User: An arginine sits on a strand of this target, right beside an exposed leucine. The target is the FAD-binding FR-type domain of Arabidopsis thaliana nitrate reductase [NADH] 1, and the binder is a 68-residue minibinder.

Target: REKIPVRLIEKTSISHDVRKFRFALPSEDQQLGLPVGKHVFVCANINDKLCLRAYTPTSAIDAVGHIDLVVKVYFKDVHPRFPNGGLMSQHLDSLPIGSMIDIKGPLGHIEYK

Starting binder: GPSIDEQIQEFFDLYAEWAEANGLDPKDPDSMLAHVESFNADPNSKLVIEVDSYEDLAALIDLYREYQ

This is the structural model for those sequences.
């Protein structure tokens, strides 16, 4: 329900346009508690607006202390219908290790083990 | 100002109302896309709900069902 601050601790290029991001949860003992197939909103301020985009975490349901996202980066000037590309995916790709973002889980989730 | 939860709930409430008023299926990805495009086009809004793919639309529809 409440947004959760998470810190980027690992960024891995899977391909030219796919990244795996690992974010540390606020506590190393914490689990996200998100059922398989459920989504989180990733929240960031981009261009003076609050941007929300849903992602399905790829980390194991029993993962402790972290959350993983596999993200396709939508670069500018690649797709004719989207000349500016994806706001959130490019923002995530730009983050240095140690950067903070917020995630928002589904209603009613318990985020603590 | 309204919380993120309140803003998300309002987005989905507006969508449900809009789909009903237009005789559209709210679980149809094309209906969700049209609403997202209209919602993000409002220059007075400080909120953007980004969609870059069909997978994003499917995720939003799943979330819509949870916010019902």
């Amino acid at each position: 329900r409440e947004k959760i601050p998470v810190r980027l601790i690992e960024k891995t290029s899977i391909s030219h346009d796919v990244r795996k991001f690992r974010f540390a949860l606020p506590s190393e003992d914490q689990q996200l508690g998100l059922p398989v197939g459920k989504h989180v909103f990733v929240c960031a301020n981009i261009n003076d607006k609050l941007c929300l985009r849903a992602y399905t975490p790829t980390s194991a349901i029993d993962a402790v202390g972290h959350i993983d996202l596999v993200v396709k980066v939508y670069f500018k000037d690649v797709h004719p219908r989207f000349p500016n590309g994806g706001l959130m995916s490019q923002h995530l790709d730009s983050l240095p290790i140690g950067s903070m973002i917020d995630i928002k889980g589904p209603l009613g989730h318990i985020e603590y083990k | 100002g309204p919380s993120i939860d309140e803003q998300i709930q309002e987005f989905f409430d507006l969508y449900a109302e809009w789909a009903e008023a237009n005789g559209l299926d709210p679980k149809d990805p094309d209906s969700m896309l049209a609403h997202v495009e209209s919602f993000n086009a409002d220059p007075n809004s400080k909120l953007v709900i980004e969609v870059d793919s069909y997978e994003d639309l499917a995720a939003l529809i799943d979330l819509y069902r949870e916010y019902q």

How do they meet?

Model: Every structure and binding outcome here is a computed prediction, not a measurement. A binder loop pairs with the target strand carrying Leu50, Leu52 and that arginine, Arg53, while the binder's first and third helices cover nearby surface. Each trial alters the template, the best binder so far. Substituted residues are always the binder's, and their partners are the target's.

User: Loop residue Leu47 packs against Leu50 and Leu52, and Glu66 in helix 3 forms a salt bridge with Lys38. What happens with L47T and E66D?

Model: Binding probably stays level, so the template stands. The pose shifts, Thr47 only grazes Leu50, and Asp66 hydrogen-bonds to Arg1. New contacts may offset those lost.

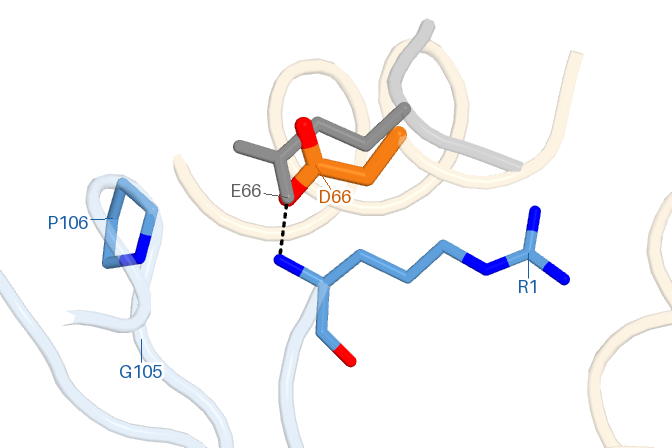
E66D near target Arg1 and Pro106, with the old binder overlaid on the new pose (old side chain gray, new orange, target residues blue). Here and below, any dashes link polar atoms that lie close in one sampled model; the discussion ignores those that don't recur across predictions.

User: Loop residue Glu50 lies against Arg53 and hydrogen-bonds to the backbone of Leu87 and Met88. Tyr67 in helix 3 touches Leu107. What is the verdict on E50L with Y67F?

Model: Unfavourable; predicted binding goes down. Leu50 of the binder keeps the strand pairing, but its side chain cannot accept hydrogen bonds, a plausible cost. Phe67 also loses its contact.

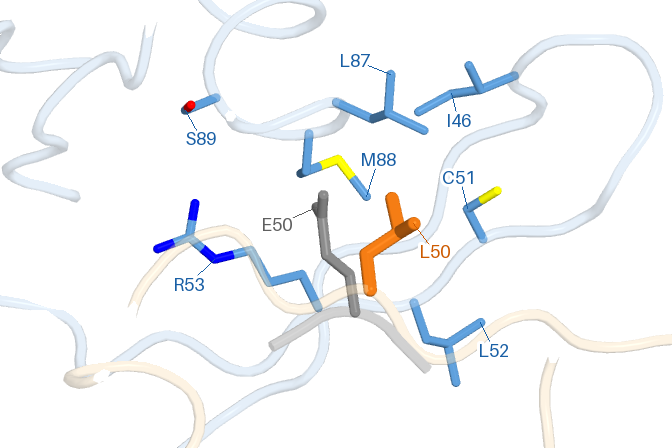
E50L beside target Arg53, Leu87 and Met88.

User: In helix 1, Gln7 grazes Leu50 and Ile8 rests on Phe41 and Leu52. Do Q7K, I8Y and Y67W together gain affinity?

Model: No, predicted affinity falls sharply, and no reliable pose emerges. The larger rings may crowd the interface, though no single substitution can be blamed.

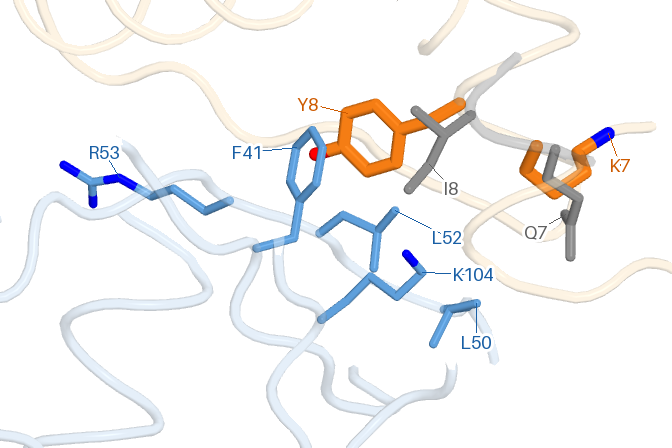
I8Y and Q7K overlaid on the earlier pose, near target Phe41, Leu50 and Leu52.

User: In the loop, Pro43 brushes Lys49, Ile49 touches Leu52, and Glu50 holds the Leu87 and Met88 backbone. What do P43D, I49T and E50D do?

Model: Binding probably deteriorates severely, with the binder's placement left uncertain. Aspartate keeps the charge but may be too short to reach that backbone, and threonine offers less hydrophobic surface.

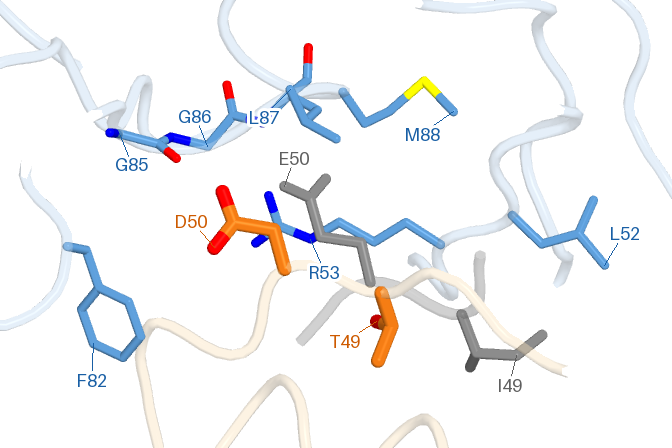
E50D and I49T overlaid on the earlier pose, near target Leu52, Leu87 and Met88.

User: Ile4 in helix 1 touches Leu50 and Lys104, and loop residue Asp52 pairs with Arg53. How would you judge I4V, E50W and D52Y?

Model: Strongly unfavourable in the prediction. Val4 loses Lys104. Both new rings pack against Arg53, and Tyr52 reaches Tyr74 and Phe82, but this packing apparently cannot replace the two carboxylates.

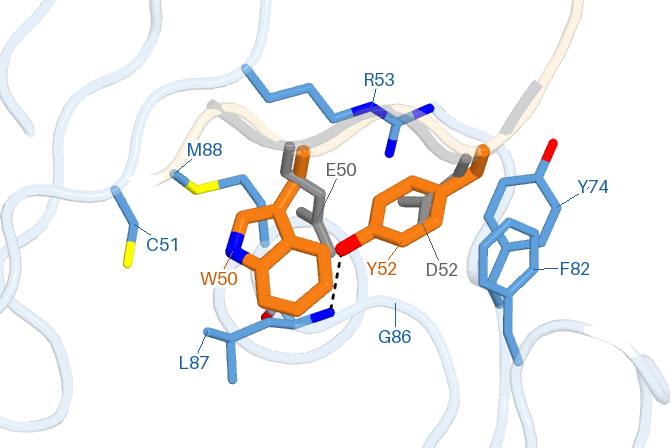
E50W and D52Y among target Arg53, Tyr74, Phe82 and Leu87.

User: Back to Gln7, near Leu50, and Ile8, on Phe41 and Leu52. Does Q7E with I8F raise affinity?

Model: No, computed affinity drops steeply. Glu7 has no lasting partner. Phe8 keeps both of isoleucine's, yet binder Ile49 and Asp62 lose contacts, so the ring may be wedging the surfaces apart.

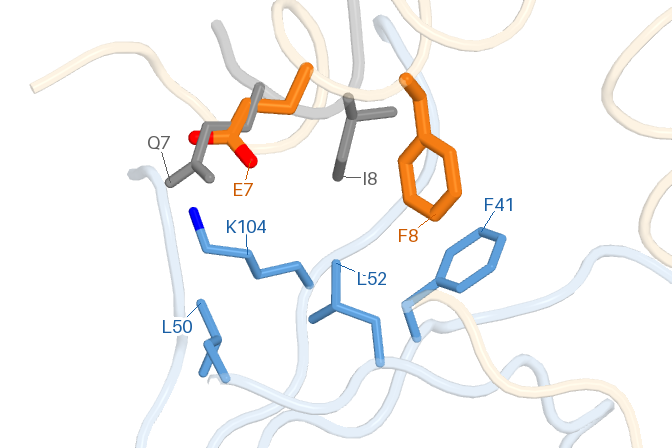
I8F and Q7E near target Phe41, Leu50 and Leu52.

User: What if Q7E comes with P43E, at the proline that brushes Lys49?

Model: Binding probably deteriorates, though less than with I8F. Glu7 again finds no partner, and Glu43 only skims Lys49. These marginal contacts do not explain the loss well.

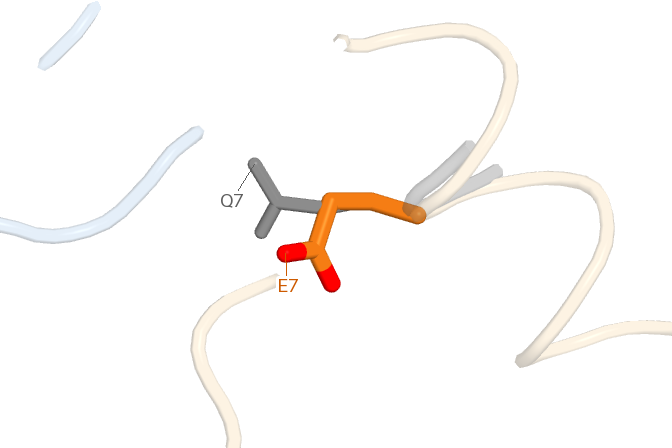
Q7E, with the old binder overlaid on the new pose and no target residue close enough to draw.

User: Asp52 pairs with Arg53, Ala59 in helix 3 touches His39, and Glu66 pairs with Lys38. Your verdict on D52E, A59D and E66N?

Model: Unfavourable; modelled binding goes down. Glu52 keeps its salt bridge and adds hydrogen bonds to Met88 and Ser89, while Asp59 bonds to His39. However, Asn66 has no salt bridge and binder Leu60 leaves Phe41, so the cost may lie in helix 3.

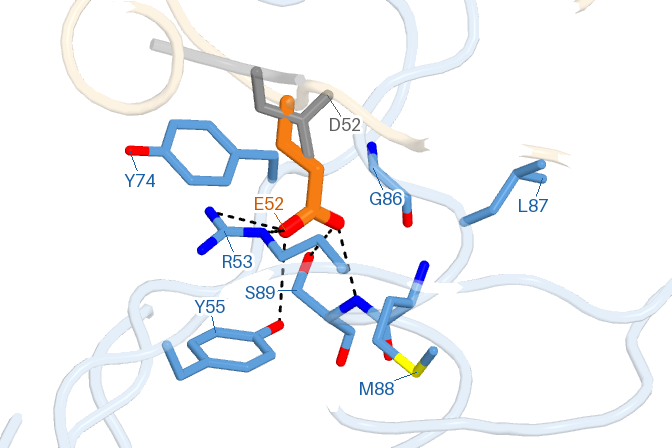
D52E beside target Arg53, Tyr74, Met88 and Ser89.

User: Asp62 hydrogen-bonds to His39, between Ala59 on that histidine and Glu66 on Lys38. Do A59S, D62E and E66S improve affinity?

Model: No, they are predicted to reduce it. None of the three keeps a stable contact, and binder Leu60 again leaves Phe41, suggesting that helix 3 loosens.

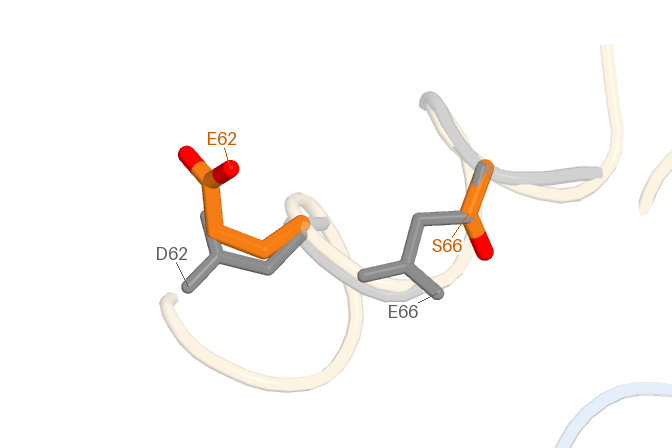
E66S and D62E, with the old binder overlaid on the new pose and no target residue close enough to draw.

User: Asp5 in helix 1 forms a salt bridge with Lys104, and the Lys46 backbone pairs with Leu50. What follows from D5S, K46I and E66K?

Model: Binding probably weakens. Ser5 hydrogen-bonds to Glu2 and Lys104, and Ile46 preserves the backbone pairing. Lys66 only skims Leu107, so losing the salt bridges to Lys104 and Lys38 is a plausible cause.

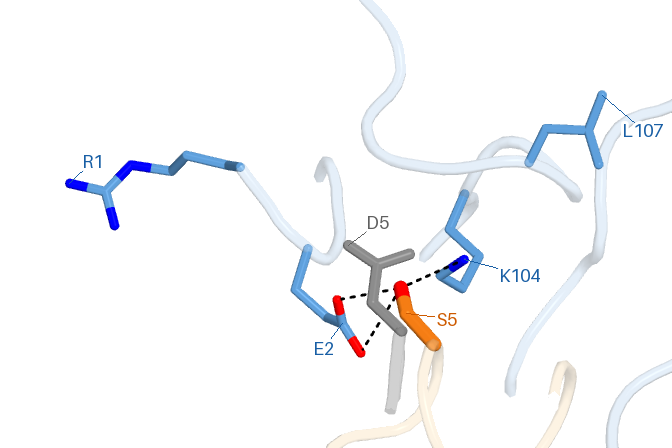
D5S near target Glu2, Lys104 and Leu107.

User: Loop residue Asp42 grazes Lys49, Ile49 sits on Leu52, and Glu50 lies against Arg53. How do D42E, I49A and E50R rate?

Model: Very unfavourable; predicted binding collapses, with no dependable pose. Arginine would probably repel target Arg53 and suit the Leu87 and Met88 backbone poorly, while alanine removes packing surface.

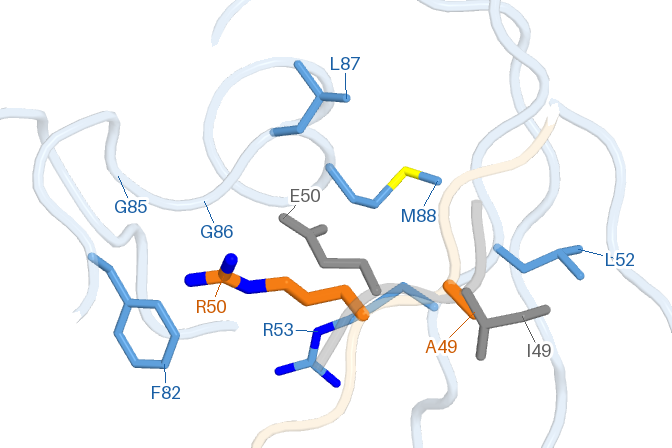
E50R and I49A near target Leu52, Arg53, Leu87 and Met88.

User: Leu47 covers Leu50 and Leu52, and Asp56 in helix 3 pairs with Arg53. Is L47M with D56E a gain in affinity?

Model: Yes, predicted affinity improves, and this becomes the template. Met47 packs on Leu50 alone, Glu56 keeps the salt bridge, and helix 1 gains contacts with Cys43 and Leu50. Glutamate's extra length may ease the fit to Arg53, but neither substitution is tested alone.

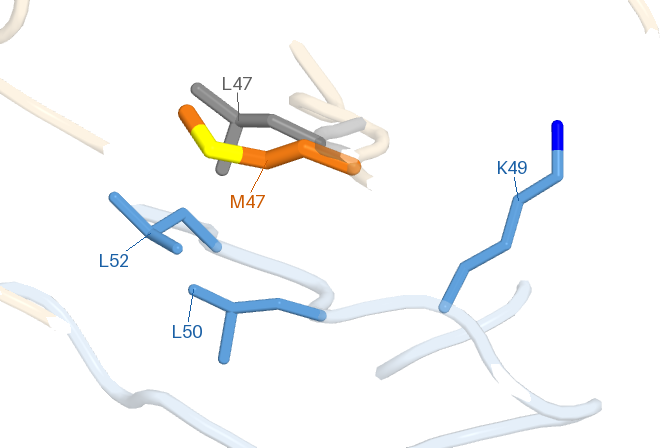
L47M beside target Lys49, Leu50 and Leu52.

User: In this template, Lys46 still pairs with the Leu50 backbone, and Ile49 only brushes Leu52. What happens with K46L and I49M?

Model: Binding probably deteriorates greatly. Met49 reaches Phe41 and Leu52, but Leu46 loses the backbone bond and binder Glu50 loses a salt bridge with Arg53. The loop may be pushed out of position.

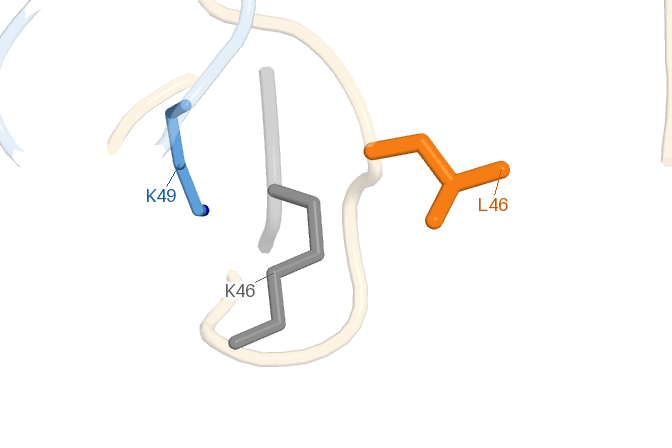
K46L near target Lys49.

User: In helix 3, Leu60 rests on Phe41 and Tyr67 now hydrogen-bonds to Lys104. What is your call on L60F and Y67W?

Model: Unfavourable; computed binding goes far down. Phe60 touches Phe41 and Leu52, while Trp67 trades Lys104 for a backbone bond to Arg1. The lost bond or the added bulk could be responsible.

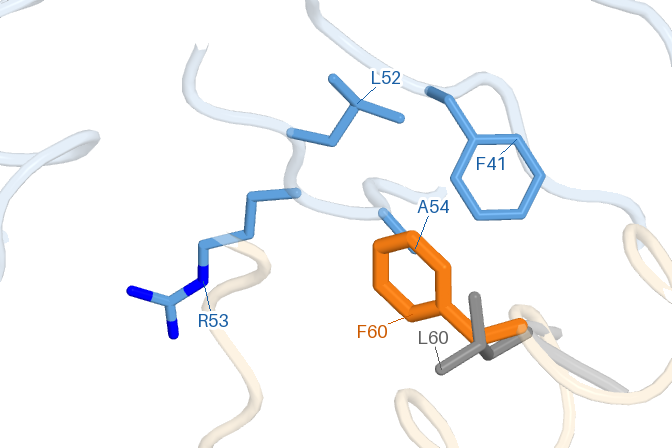
L60F against target Phe41, Leu52 and Ala54.

User: Trp18 in helix 1 and Ser38 in helix 2 have no steady partners, while Asp52 pairs with Arg53. Do W18F, S38E and D52E increase affinity?

Model: Yes, modelled affinity improves, and all three enter the template. Glu52 keeps Arg53 and hydrogen-bonds to Tyr74, although two backbone bonds to Leu52 disappear. Phe18 and Glu38 stay off the target. The longer acid may help, but it also appeared in a losing trial, and the other two could act through the binder's fold.

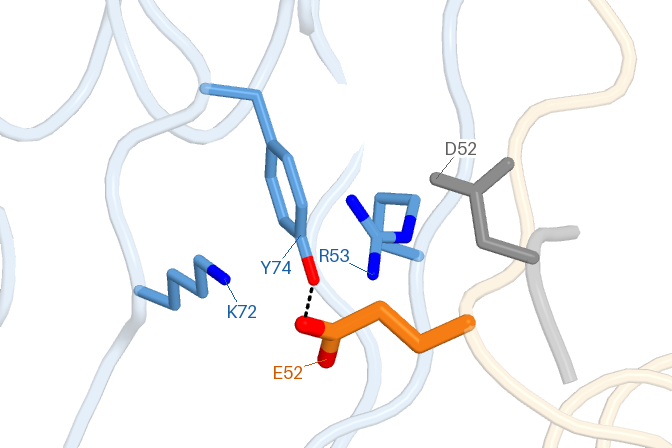
D52E beside target Arg53, Lys72 and Tyr74.

User: Now Ile8 packs on Cys43, Leu52 and Lys104, Lys46 has a salt bridge with Asp48, and Leu60 covers Phe41 and Leu52. What do I8Y, K46H and L60Y do?

Model: Binding probably falls drastically, and no trustworthy pose remains. Two tyrosines may overfill the space around Leu52, and mostly neutral histidine is a poor partner for Asp48.

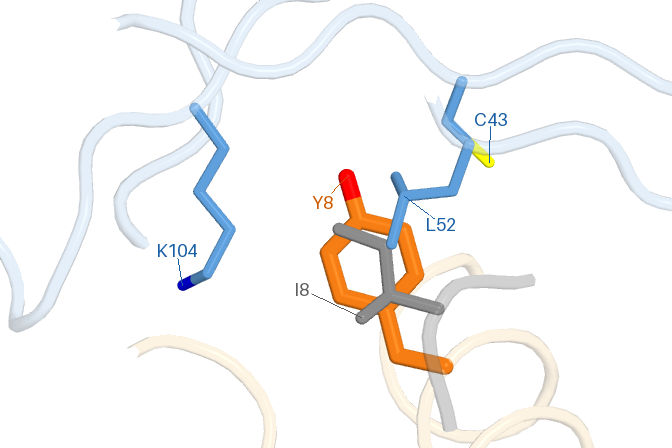
I8Y near target Cys43, Leu52 and Lys104.

User: Glu10 in helix 1 touches Leu50, Glu52 holds Arg53 and Tyr74, and Leu60 sits on Phe41 and Leu52. The verdict on E10Q, E52R and L60E?

Model: Heavily unfavourable in the prediction, again without a settled pose. Arg52 would face another positive charge, and Glu60 would put an acid on a hydrophobic patch. Either might suffice.

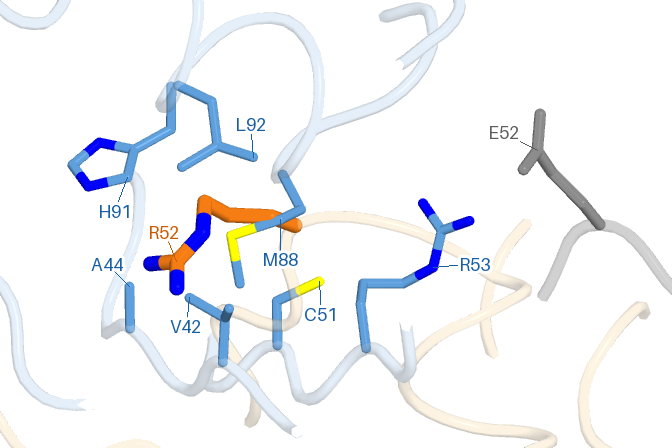
E52R overlaid on the earlier pose, near target Cys51, Arg53 and Met88.

User: Which design comes out best overall?

Model: The one carrying W18F, S38E, L47M, D52E and D56E. It is predicted to bind far better than the start, with a confidently modelled interface.

Final binder: GPSIDEQIQEFFDLYAEFAEANGLDPKDPDSMLAHVEEFNADPNSKMVIEVESYEELAALIDLYREYQ

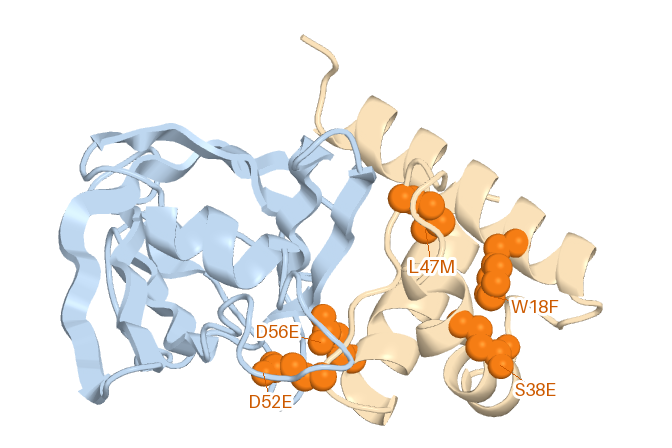
The final complex, with the target pale blue, the binder pale orange and side chains that differ from the start as orange spheres.

User: So what does this target want from a binder?

Model: The predictions favour acids around target Arg53, supplied by binder Glu50, Glu52 and Glu56. Glu50 also bonds to the Leu87 and Met88 backbone, and every trial replacing it fares worse.

They also favour aliphatic side chains on the patch formed by target Phe41, Cys43, Leu50 and Leu52, here binder Ile4, Ile8, Met47, Leu60 and Leu63. Binder Lys46 and Val48 pair with the target strand through their backbones. At the rim, binder Asp5, Glu37, Lys46 and Glu66 complement target Lys104, Arg81, Asp48 and Arg1, respectively.

They disfavour aromatic rings at binder positions 8 and 60, arginine at 50 or 52, and replacing Ile49 or Tyr67. Since substitutions always come in groups, these preferences are inferences, strongest where several trials agree.